Student: A tryptophan sits in a proline-rich loop at this site on the head-tail adaptor protein from Hyphomicrobiales. How does the starting nanobody meet it?

The target is: MTSILEGELAQTIADALTDADIPYDVTITRTVPGEPDPETPWIPGEPVVTNYACQGFTETFEADYISGGLVQANDLKVVILAPTLEITPSLTDTVTVRGQTYTIIRVMPDPALATIALQVRS

The starting nanobody is: QVQLVESGGGLVQAGGSLRLSCAASGFTFSNAHGHWYRQAPGKEREWVAAISASTGSTHYADSVKGRFTISRDNAKNTVYLQMNSLKPEDTAVYYCNVLTFDSSRKFHNYWGQGTQVTVSA

Predicted complex (target, then binder):
């Protein structure tokens, strides 16, 4: 049931969140080993860095989460509007928002797939 | 933490086929350069096949070209080595190897524990 409507519901929710507030520009940066020289295929090529633009919001974590040990006090929650991001973030990607770059500690997609929440750390 | 687990090895007669699997956790293969290596008793480990991180281009050692096929299933986070027309000289422990970057852009070289392939005449 939810899978049939997920794309339209996700876009509707993203539109409503954007109407309520102006989201920040967010960049997900992915670094992968480059294409190898065919003569030495066991040696990866130069790193390839790709930036993926999207939009989202930032939040702090609640104190109760911090006391549980799963979240550090200076961790940030970056809530990405899922329809604005063309990839699925992975733990090896980095996030840049408002000029600061963070590592991804946890990826938390919501059930309706309207947002992707990231626990990040500088 | 990255974990690589190989499976699919075993005993097979010459001319037969096997499919090796390498299941990964802690990263996504589309972010990683995947390899298969093998090591026969008394010999040095040799490279067999590669699949690239970004484009999925494939490369093979001359000794296996045309007989082996490396592939990737991103949904299962698994890399495969389809081995056809096996020969006794293909007998070896086969290792999955992954080259990737972490979120600090630090380069990592991960190895699995290996799976034995034995090809009888």

Tutor: The structures are modelled, and every effect on binding is a prediction drawn from them, with nothing measured. Numbering runs sequentially along each chain, without an antibody scheme.

That tryptophan is the target's Trp42, and it lies against the binder's His35 and framework Trp47. Earlier in the same target loop, Glu35 takes hydrogen bonds from Ser52, Ser54, Thr55 and Ser57 in CDR2, the nanobody's second binding loop. In CDR3, Phe101 covers a patch made of the target's Thr31, Val32, Pro33 and Pro47. This design is our baseline, and every swap is in the binder.

Student: What happens with Ser52 to Gly, Thr55 to Tyr, Ser57 to Gly and Phe101 to Trp together?

Tutor: Predicted affinity falls sharply. No reliable pose emerges, so the new contacts are unknown. The CDR2 swaps remove small hydroxyl side chains that bond to the target's Glu35, while tryptophan needs more room than phenylalanine. Either could matter, but the effects can't be separated.

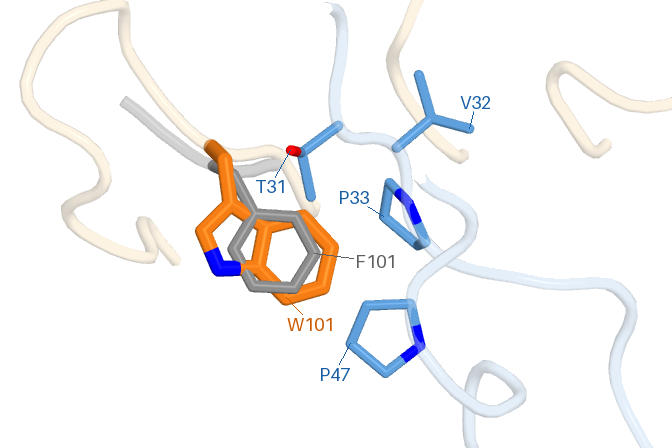
Phe101 to Trp is laid onto the baseline pose, with the old side chain gray, the new one orange, and target Thr31, Val32, Pro33 and Pro47 blue. Dashes in these pictures mark polar contacts in a single prediction; the description keeps to bonds found in a majority of the models.

Student: And Asp102 to Glu, in CDR3?

Tutor: It is predicted to be severely damaging. Asp102 only grazes the target's Thr92, and glutamate keeps the charge while adding a methylene, yet the candidate can't be placed with confidence. The contacts don't explain this.

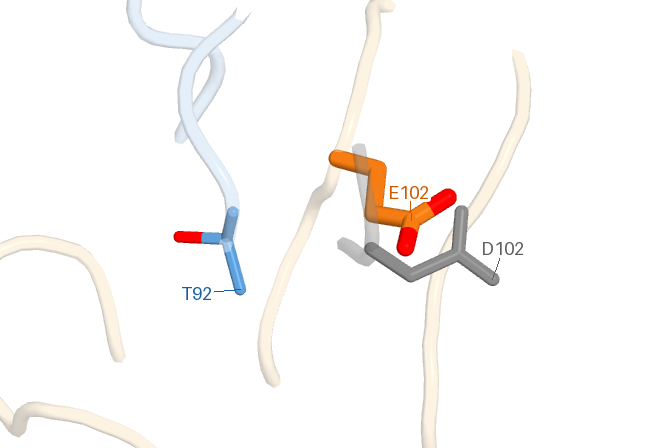
Asp102 to Glu is overlaid on the baseline pose beside target Thr92.

Student: What about Asn31 to Lys, in CDR1?

Tutor: Predicted affinity is far lower. Asn31 hydrogen-bonds to the target's Arg30 and Ser90 and rests against Val32. The lysine candidate has no dependable pose, but repulsion between its positive charge and that arginine is a plausible cause.

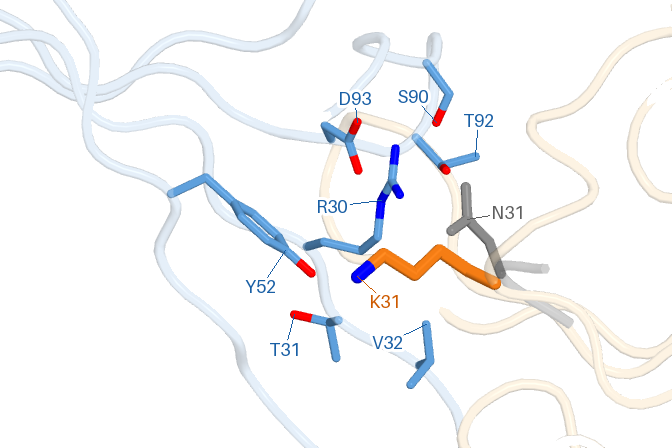
Asn31 to Lys is overlaid on the baseline pose near target Arg30, Val32, Ser90 and Asp93.

Student: How does Asp102 to Asn fare?

Tutor: It is expected to reduce affinity, and the pose is again uncertain. Asparagine keeps roughly the shape but drops the charge. Aspartate's length and charge may both help shape CDR3, though its faint contact with the target's Thr92 can't establish that.

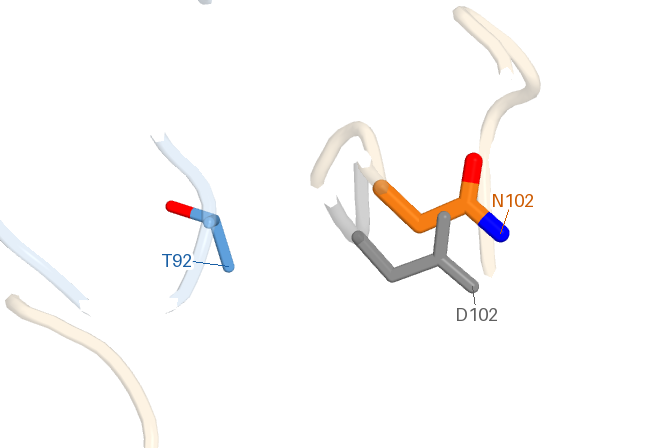
Asp102 to Asn is shown beside target Thr92.

Student: What does Ser57 to Pro do in CDR2?

Tutor: It is predicted to be very harmful, leaving no trustworthy pose. Serine donates a hydrogen bond to the target's Glu35. Proline can't, and it also restricts the backbone, which might distort the whole turn facing that glutamate.

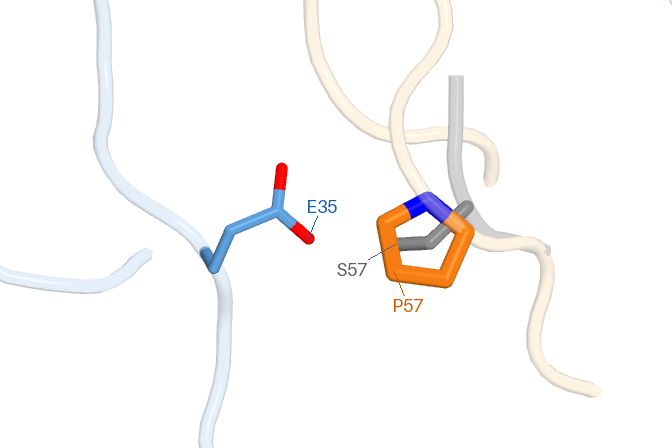
Ser57 to Pro is overlaid on the baseline pose next to target Glu35.

Student: And Phe101 to Leu?

Tutor: That is predicted to be tolerated, with no real gain, so the baseline stands. Leucine covers the same target residues, Thr31, Val32, Pro33 and Pro47, suggesting that this largely nonpolar patch doesn't require a ring. Elsewhere, binder Phe107 picks up target Pro33, while binder Ser103 loses target Thr92.

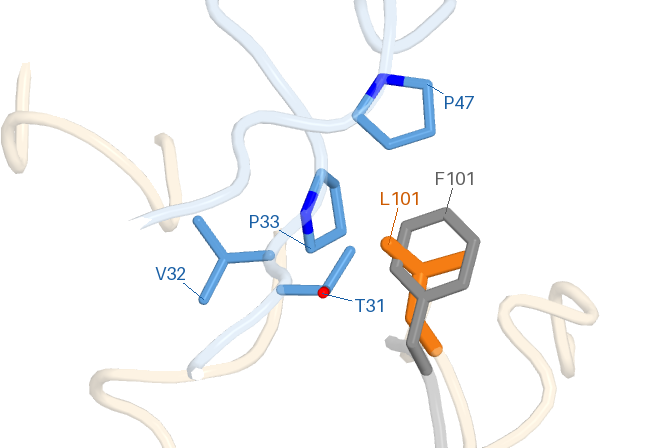
Phe101 to Leu is shown with target Thr31, Val32, Pro33 and Pro47.

Student: What about Phe101 to Tyr?

Tutor: Predicted affinity rises, and this candidate becomes the baseline. Tyrosine lies on the same patch, where prolines offer good surfaces for an aromatic ring. Its hydroxyl shows no hydrogen bond to the target, so the contacts leave the gain unexplained.

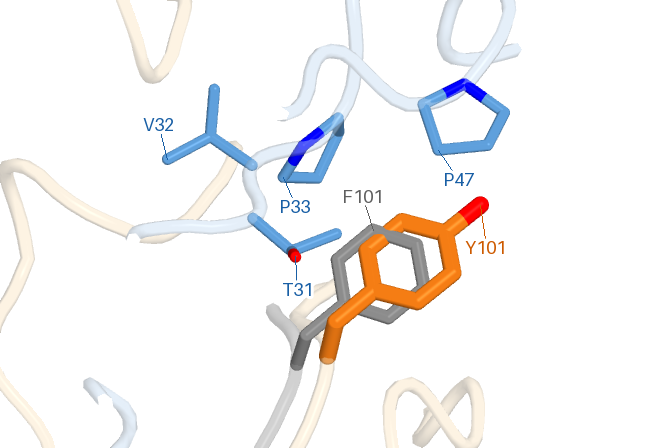
Phe101 to Tyr is shown with target Thr31, Val32, Pro33 and Pro47.

Student: How does Asn31 to Asp compare with that baseline?

Tutor: Predicted affinity is lower. Aspartate keeps asparagine's contacts with the target's Val32 and Ser90, and adds a salt bridge to Arg30 and a hydrogen bond to Thr92. However, it also sits close to the target's Asp93. Repulsion there may outweigh the attractive new contacts.

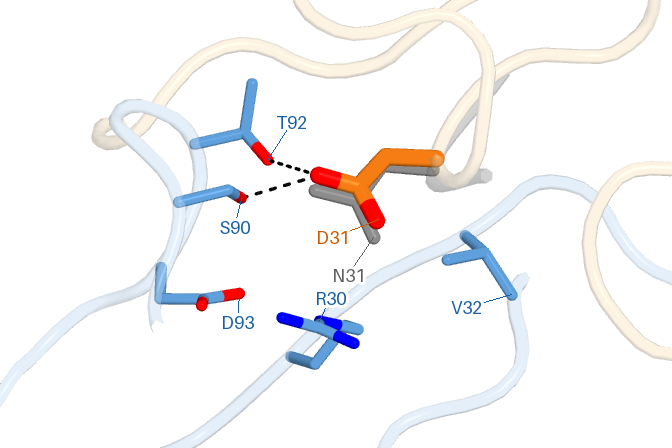
Asn31 to Asp appears among target Arg30, Val32, Ser90, Thr92 and Asp93.

Student: And Phe107 to Leu, in CDR3?

Tutor: It is expected to enhance affinity, so Leu107 joins Tyr101 in the baseline. Phenylalanine rests on the target's Pro44, whereas leucine only brushes Pro33 and Pro44. Lighter contact doesn't account for a gain, though a smaller side chain might let CDR3 settle more comfortably.

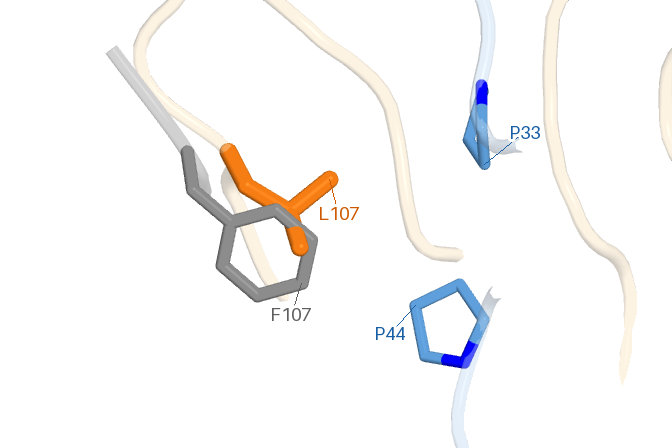
Phe107 to Leu appears beside target Pro33 and Pro44.

Student: What comes of His33 to Val, in CDR1?

Tutor: It is predicted to be harmless, but brings no advantage and isn't kept. Histidine spans the target's Pro33, Pro36 and Pro44, while valine reaches only Pro33. Target Glu35 also loses its hydrogen bond with binder Ser54 and its backbone bond with Thr55, so these seem dispensable.

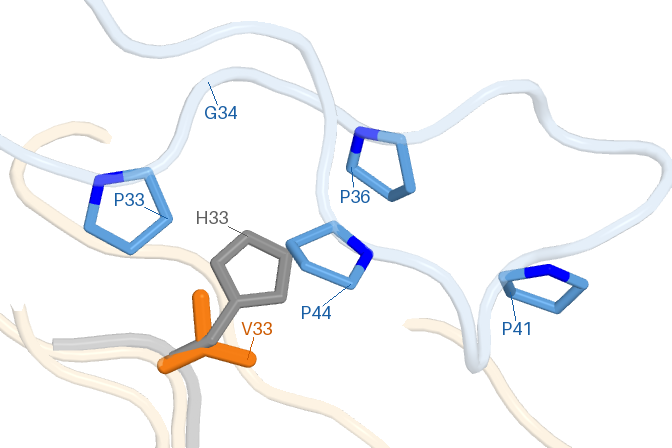
His33 to Val is shown with target Pro33, Gly34, Pro36, Pro41 and Pro44.

Student: Suppose Asn31 to Gly, His33 to Ser, Thr55 to Ser and Tyr101 to Phe come together?

Tutor: Predicted affinity falls. Gly31 gives up asparagine's packing against the target's Arg30 and Val32 and merely skims the surface. Ser33 retains only target Pro33, and Ser55 keeps the hydrogen bonds to target Glu35 without threonine's packing. Phe101 covers the usual patch but undoes an earlier gain. That reversal and the thinner packing may both contribute.

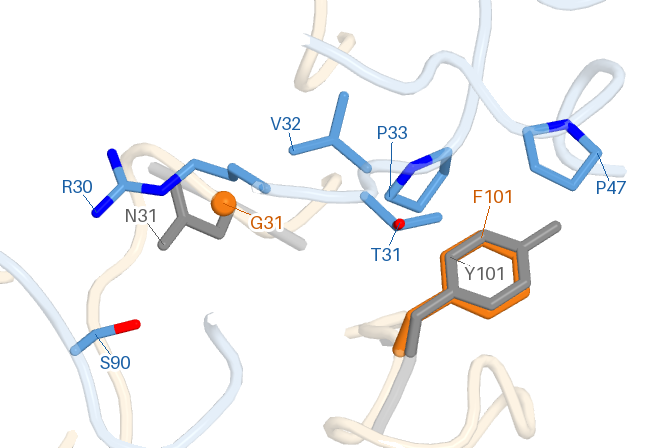
Tyr101 to Phe and Asn31 to Gly appear with target Arg30, Thr31, Val32, Pro33, Pro47 and Ser90.

Student: What about Ser57 to Lys?

Tutor: Predicted affinity is about unchanged, and serine stays. Lysine lies against the target's Glu35 without serine's hydrogen bond or a salt bridge. Binder His59 gains a bond to that glutamate, while the Ser54 bond and the Thr55 backbone bond go, as does His33's contact with target Pro44. Since serine can be spared here, proline's trouble probably lies in the backbone.

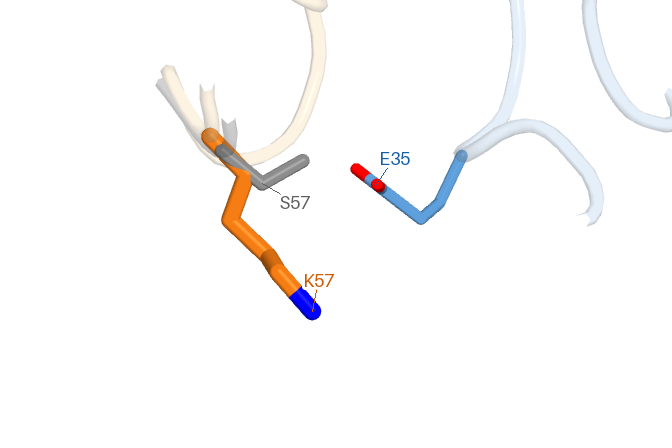
Ser57 to Lys is shown next to target Glu35.

Student: And Asn31 to Leu?

Tutor: The swap is predicted to be tolerated, without displacing the baseline. Leucine leans on the target's Arg30 and Val32 just as asparagine does. Its side chain can't form hydrogen bonds, so uncharged packing appears sufficient here.

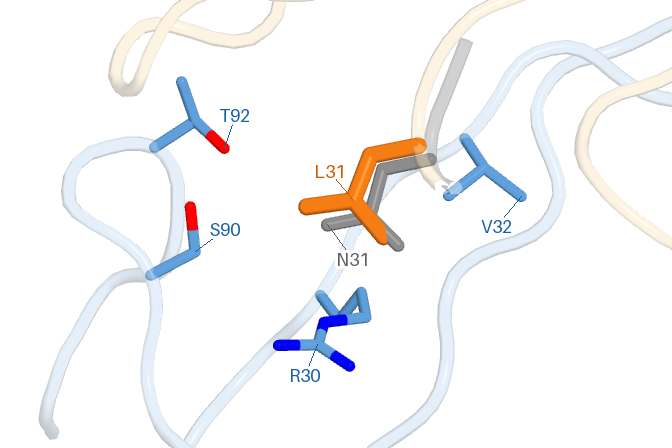
Asn31 to Leu appears among target Arg30, Val32, Ser90 and Thr92.

Student: How about Ser52 to Gly, Thr55 to Asp, Arg105 to Gly and Leu107 to Val?

Tutor: The combination is predicted to be highly damaging, and its pose is unresolved. In the baseline, Ser52 and Thr55 bond to the target's Glu35, Arg105 bonds to target Thr31 and lies against Val49, and Leu107 makes only light contact. Losing those bonds and placing an acid beside Glu35 both look unfavorable, but no single swap can be blamed.

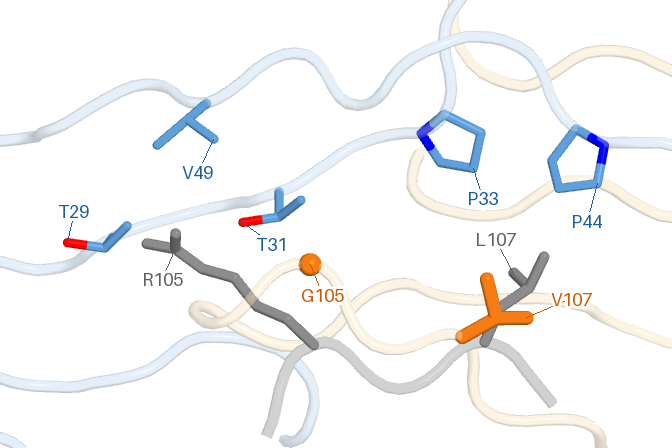
Arg105 to Gly and Leu107 to Val appear with target Thr29, Thr31, Pro33, Pro44 and Val49.

Student: What follows from Ser54 to His, Tyr101 to Asn, Asp102 to Tyr and Ser103 to His?

Tutor: Predicted affinity falls steeply, with no credible pose to inspect. A small amide replaces the ring on the target's nonpolar patch. Histidines replace serines that meet target Glu35 and, in Ser103's case, Thr92 and Thr103. Asp102, already sensitive by itself, changes too, so several causes are possible.

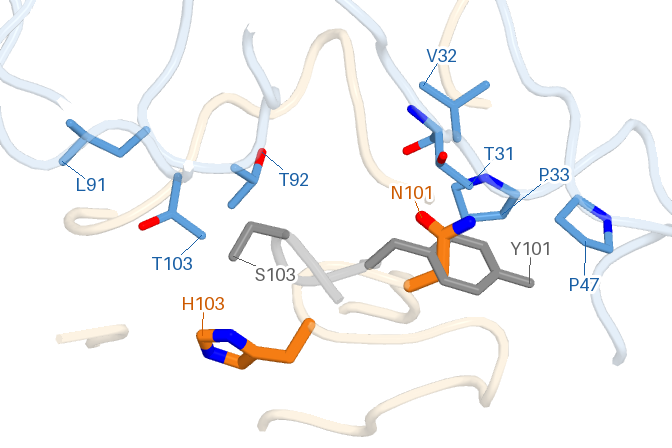
Tyr101 to Asn and Ser103 to His are overlaid on the baseline pose near target Val32, Pro33, Pro47, Thr92 and Thr103.

Student: And Ala53 to Lys, Ser57 to Pro, Tyr101 to Asp and Ser103 to Ala?

Tutor: These are expected to reduce affinity greatly, and the binding arrangement is uncertain. Ala53 and Tyr101 both touch the target's Val32, where burying charges would probably be costly. Ala103 trims a side chain that meets target Thr92 and Thr103, and Pro57 is already predicted to be very harmful alone.

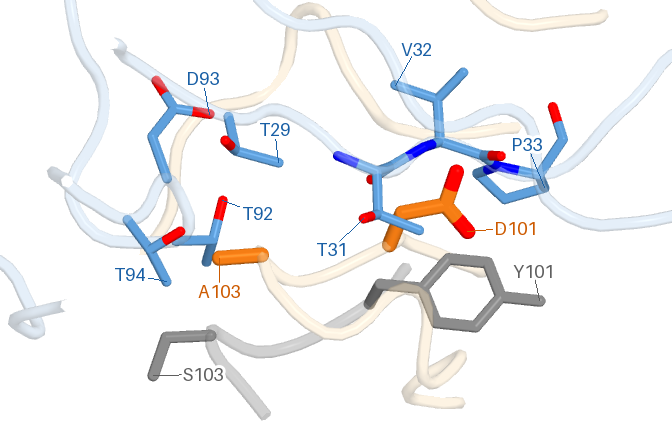
Tyr101 to Asp and Ser103 to Ala are overlaid on the baseline pose near target Thr31, Val32, Pro33, Thr92 and Asp93.

Student: What does Asn31 to Gln do?

Tutor: Predicted affinity holds about level, so asparagine remains. Glutamine preserves the packing against the target's Arg30 and Val32 and hydrogen-bonds to Ser90 and Thr92. Leucine does about as well without such bonds, which suggests that neutrality matters more here than hydrogen bonding.

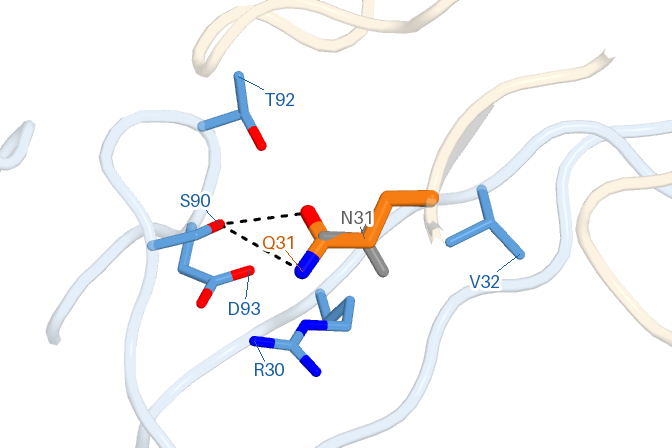
Asn31 to Gln appears among target Arg30, Val32, Ser90, Thr92 and Asp93.

Student: What about His33 to Val, Ala50 to Thr, Thr55 to Ser and Thr100 to Trp?

Tutor: Together they are predicted to be advantageous, and all enter the baseline. Val33 keeps only target Pro33 from histidine's prolines, and Ser55 lacks threonine's steady hold on target Glu35. In CDR2, Thr50 grazes the target's Trp42 as well as the Pro41 that alanine brushes. In CDR3, Trp100 keeps a faint touch on target Pro33 and adds one on Thr92. Such light contacts don't explain the gain. Val33 alone makes little difference, and no swap can be credited separately.

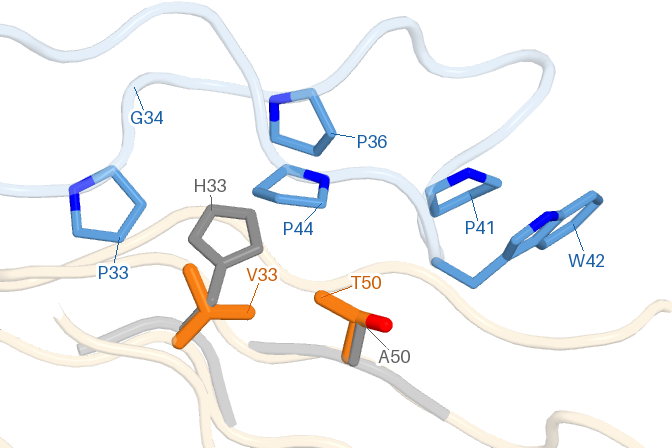
His33 to Val and Ala50 to Thr appear with target Pro33, Pro36, Pro41, Trp42 and Pro44.

Student: Which design is best overall?

Tutor: That candidate, whose predicted affinity is far higher than the starting nanobody's and whose interface is modelled with confidence. It carries His33 to Val, Ala50 to Thr, Thr55 to Ser, Thr100 to Trp, Phe101 to Tyr and Phe107 to Leu.

Its sequence is: QVQLVESGGGLVQAGGSLRLSCAASGFTFSNAVGHWYRQAPGKEREWVATISASSGSTHYADSVKGRFTISRDNAKNTVYLQMNSLKPEDTAVYYCNVLWYDSSRKLHNYWGQGTQVTVSA

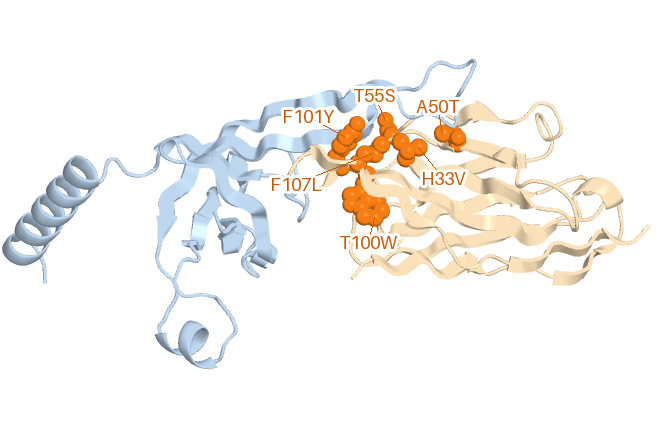
The whole final complex shows the target in pale blue and the binder in pale orange, with side chains that differ from the start as orange spheres.

Student: So what does this target want from a binder?

Tutor: The predictions favor nonpolar cover for its proline-rich surface. Binder position 101 needs a hydrophobic face for the target's Thr31, Val32, Pro33 and Pro47, with tyrosine ahead of phenylalanine or leucine. At 107, leucine is preferred to phenylalanine. The binder's His35, Trp47, His59 and Leu99 surround the target's Trp42 and nearby prolines, though no candidate tests them. Val33, Thr50, Ser55 and Trp100 are favored as a set.

The polar contacts come from binder Ser52 and Ser57 to target Glu35, from Arg105 to target Thr31, and from Asn31 to target Ser90, although not every bond appears essential. Binder position 31, close to both Arg30 and Asp93 of the target, does best with an uncharged side chain large enough to pack, such as asparagine, glutamine or leucine.

The predictions argue against either charge at 31, proline at 57, and replacing Asp102, however slight its contact looks. They also disfavor the combinations that strip hydroxyls from CDR2 or put a small polar residue at 101, though those swaps are never seen alone.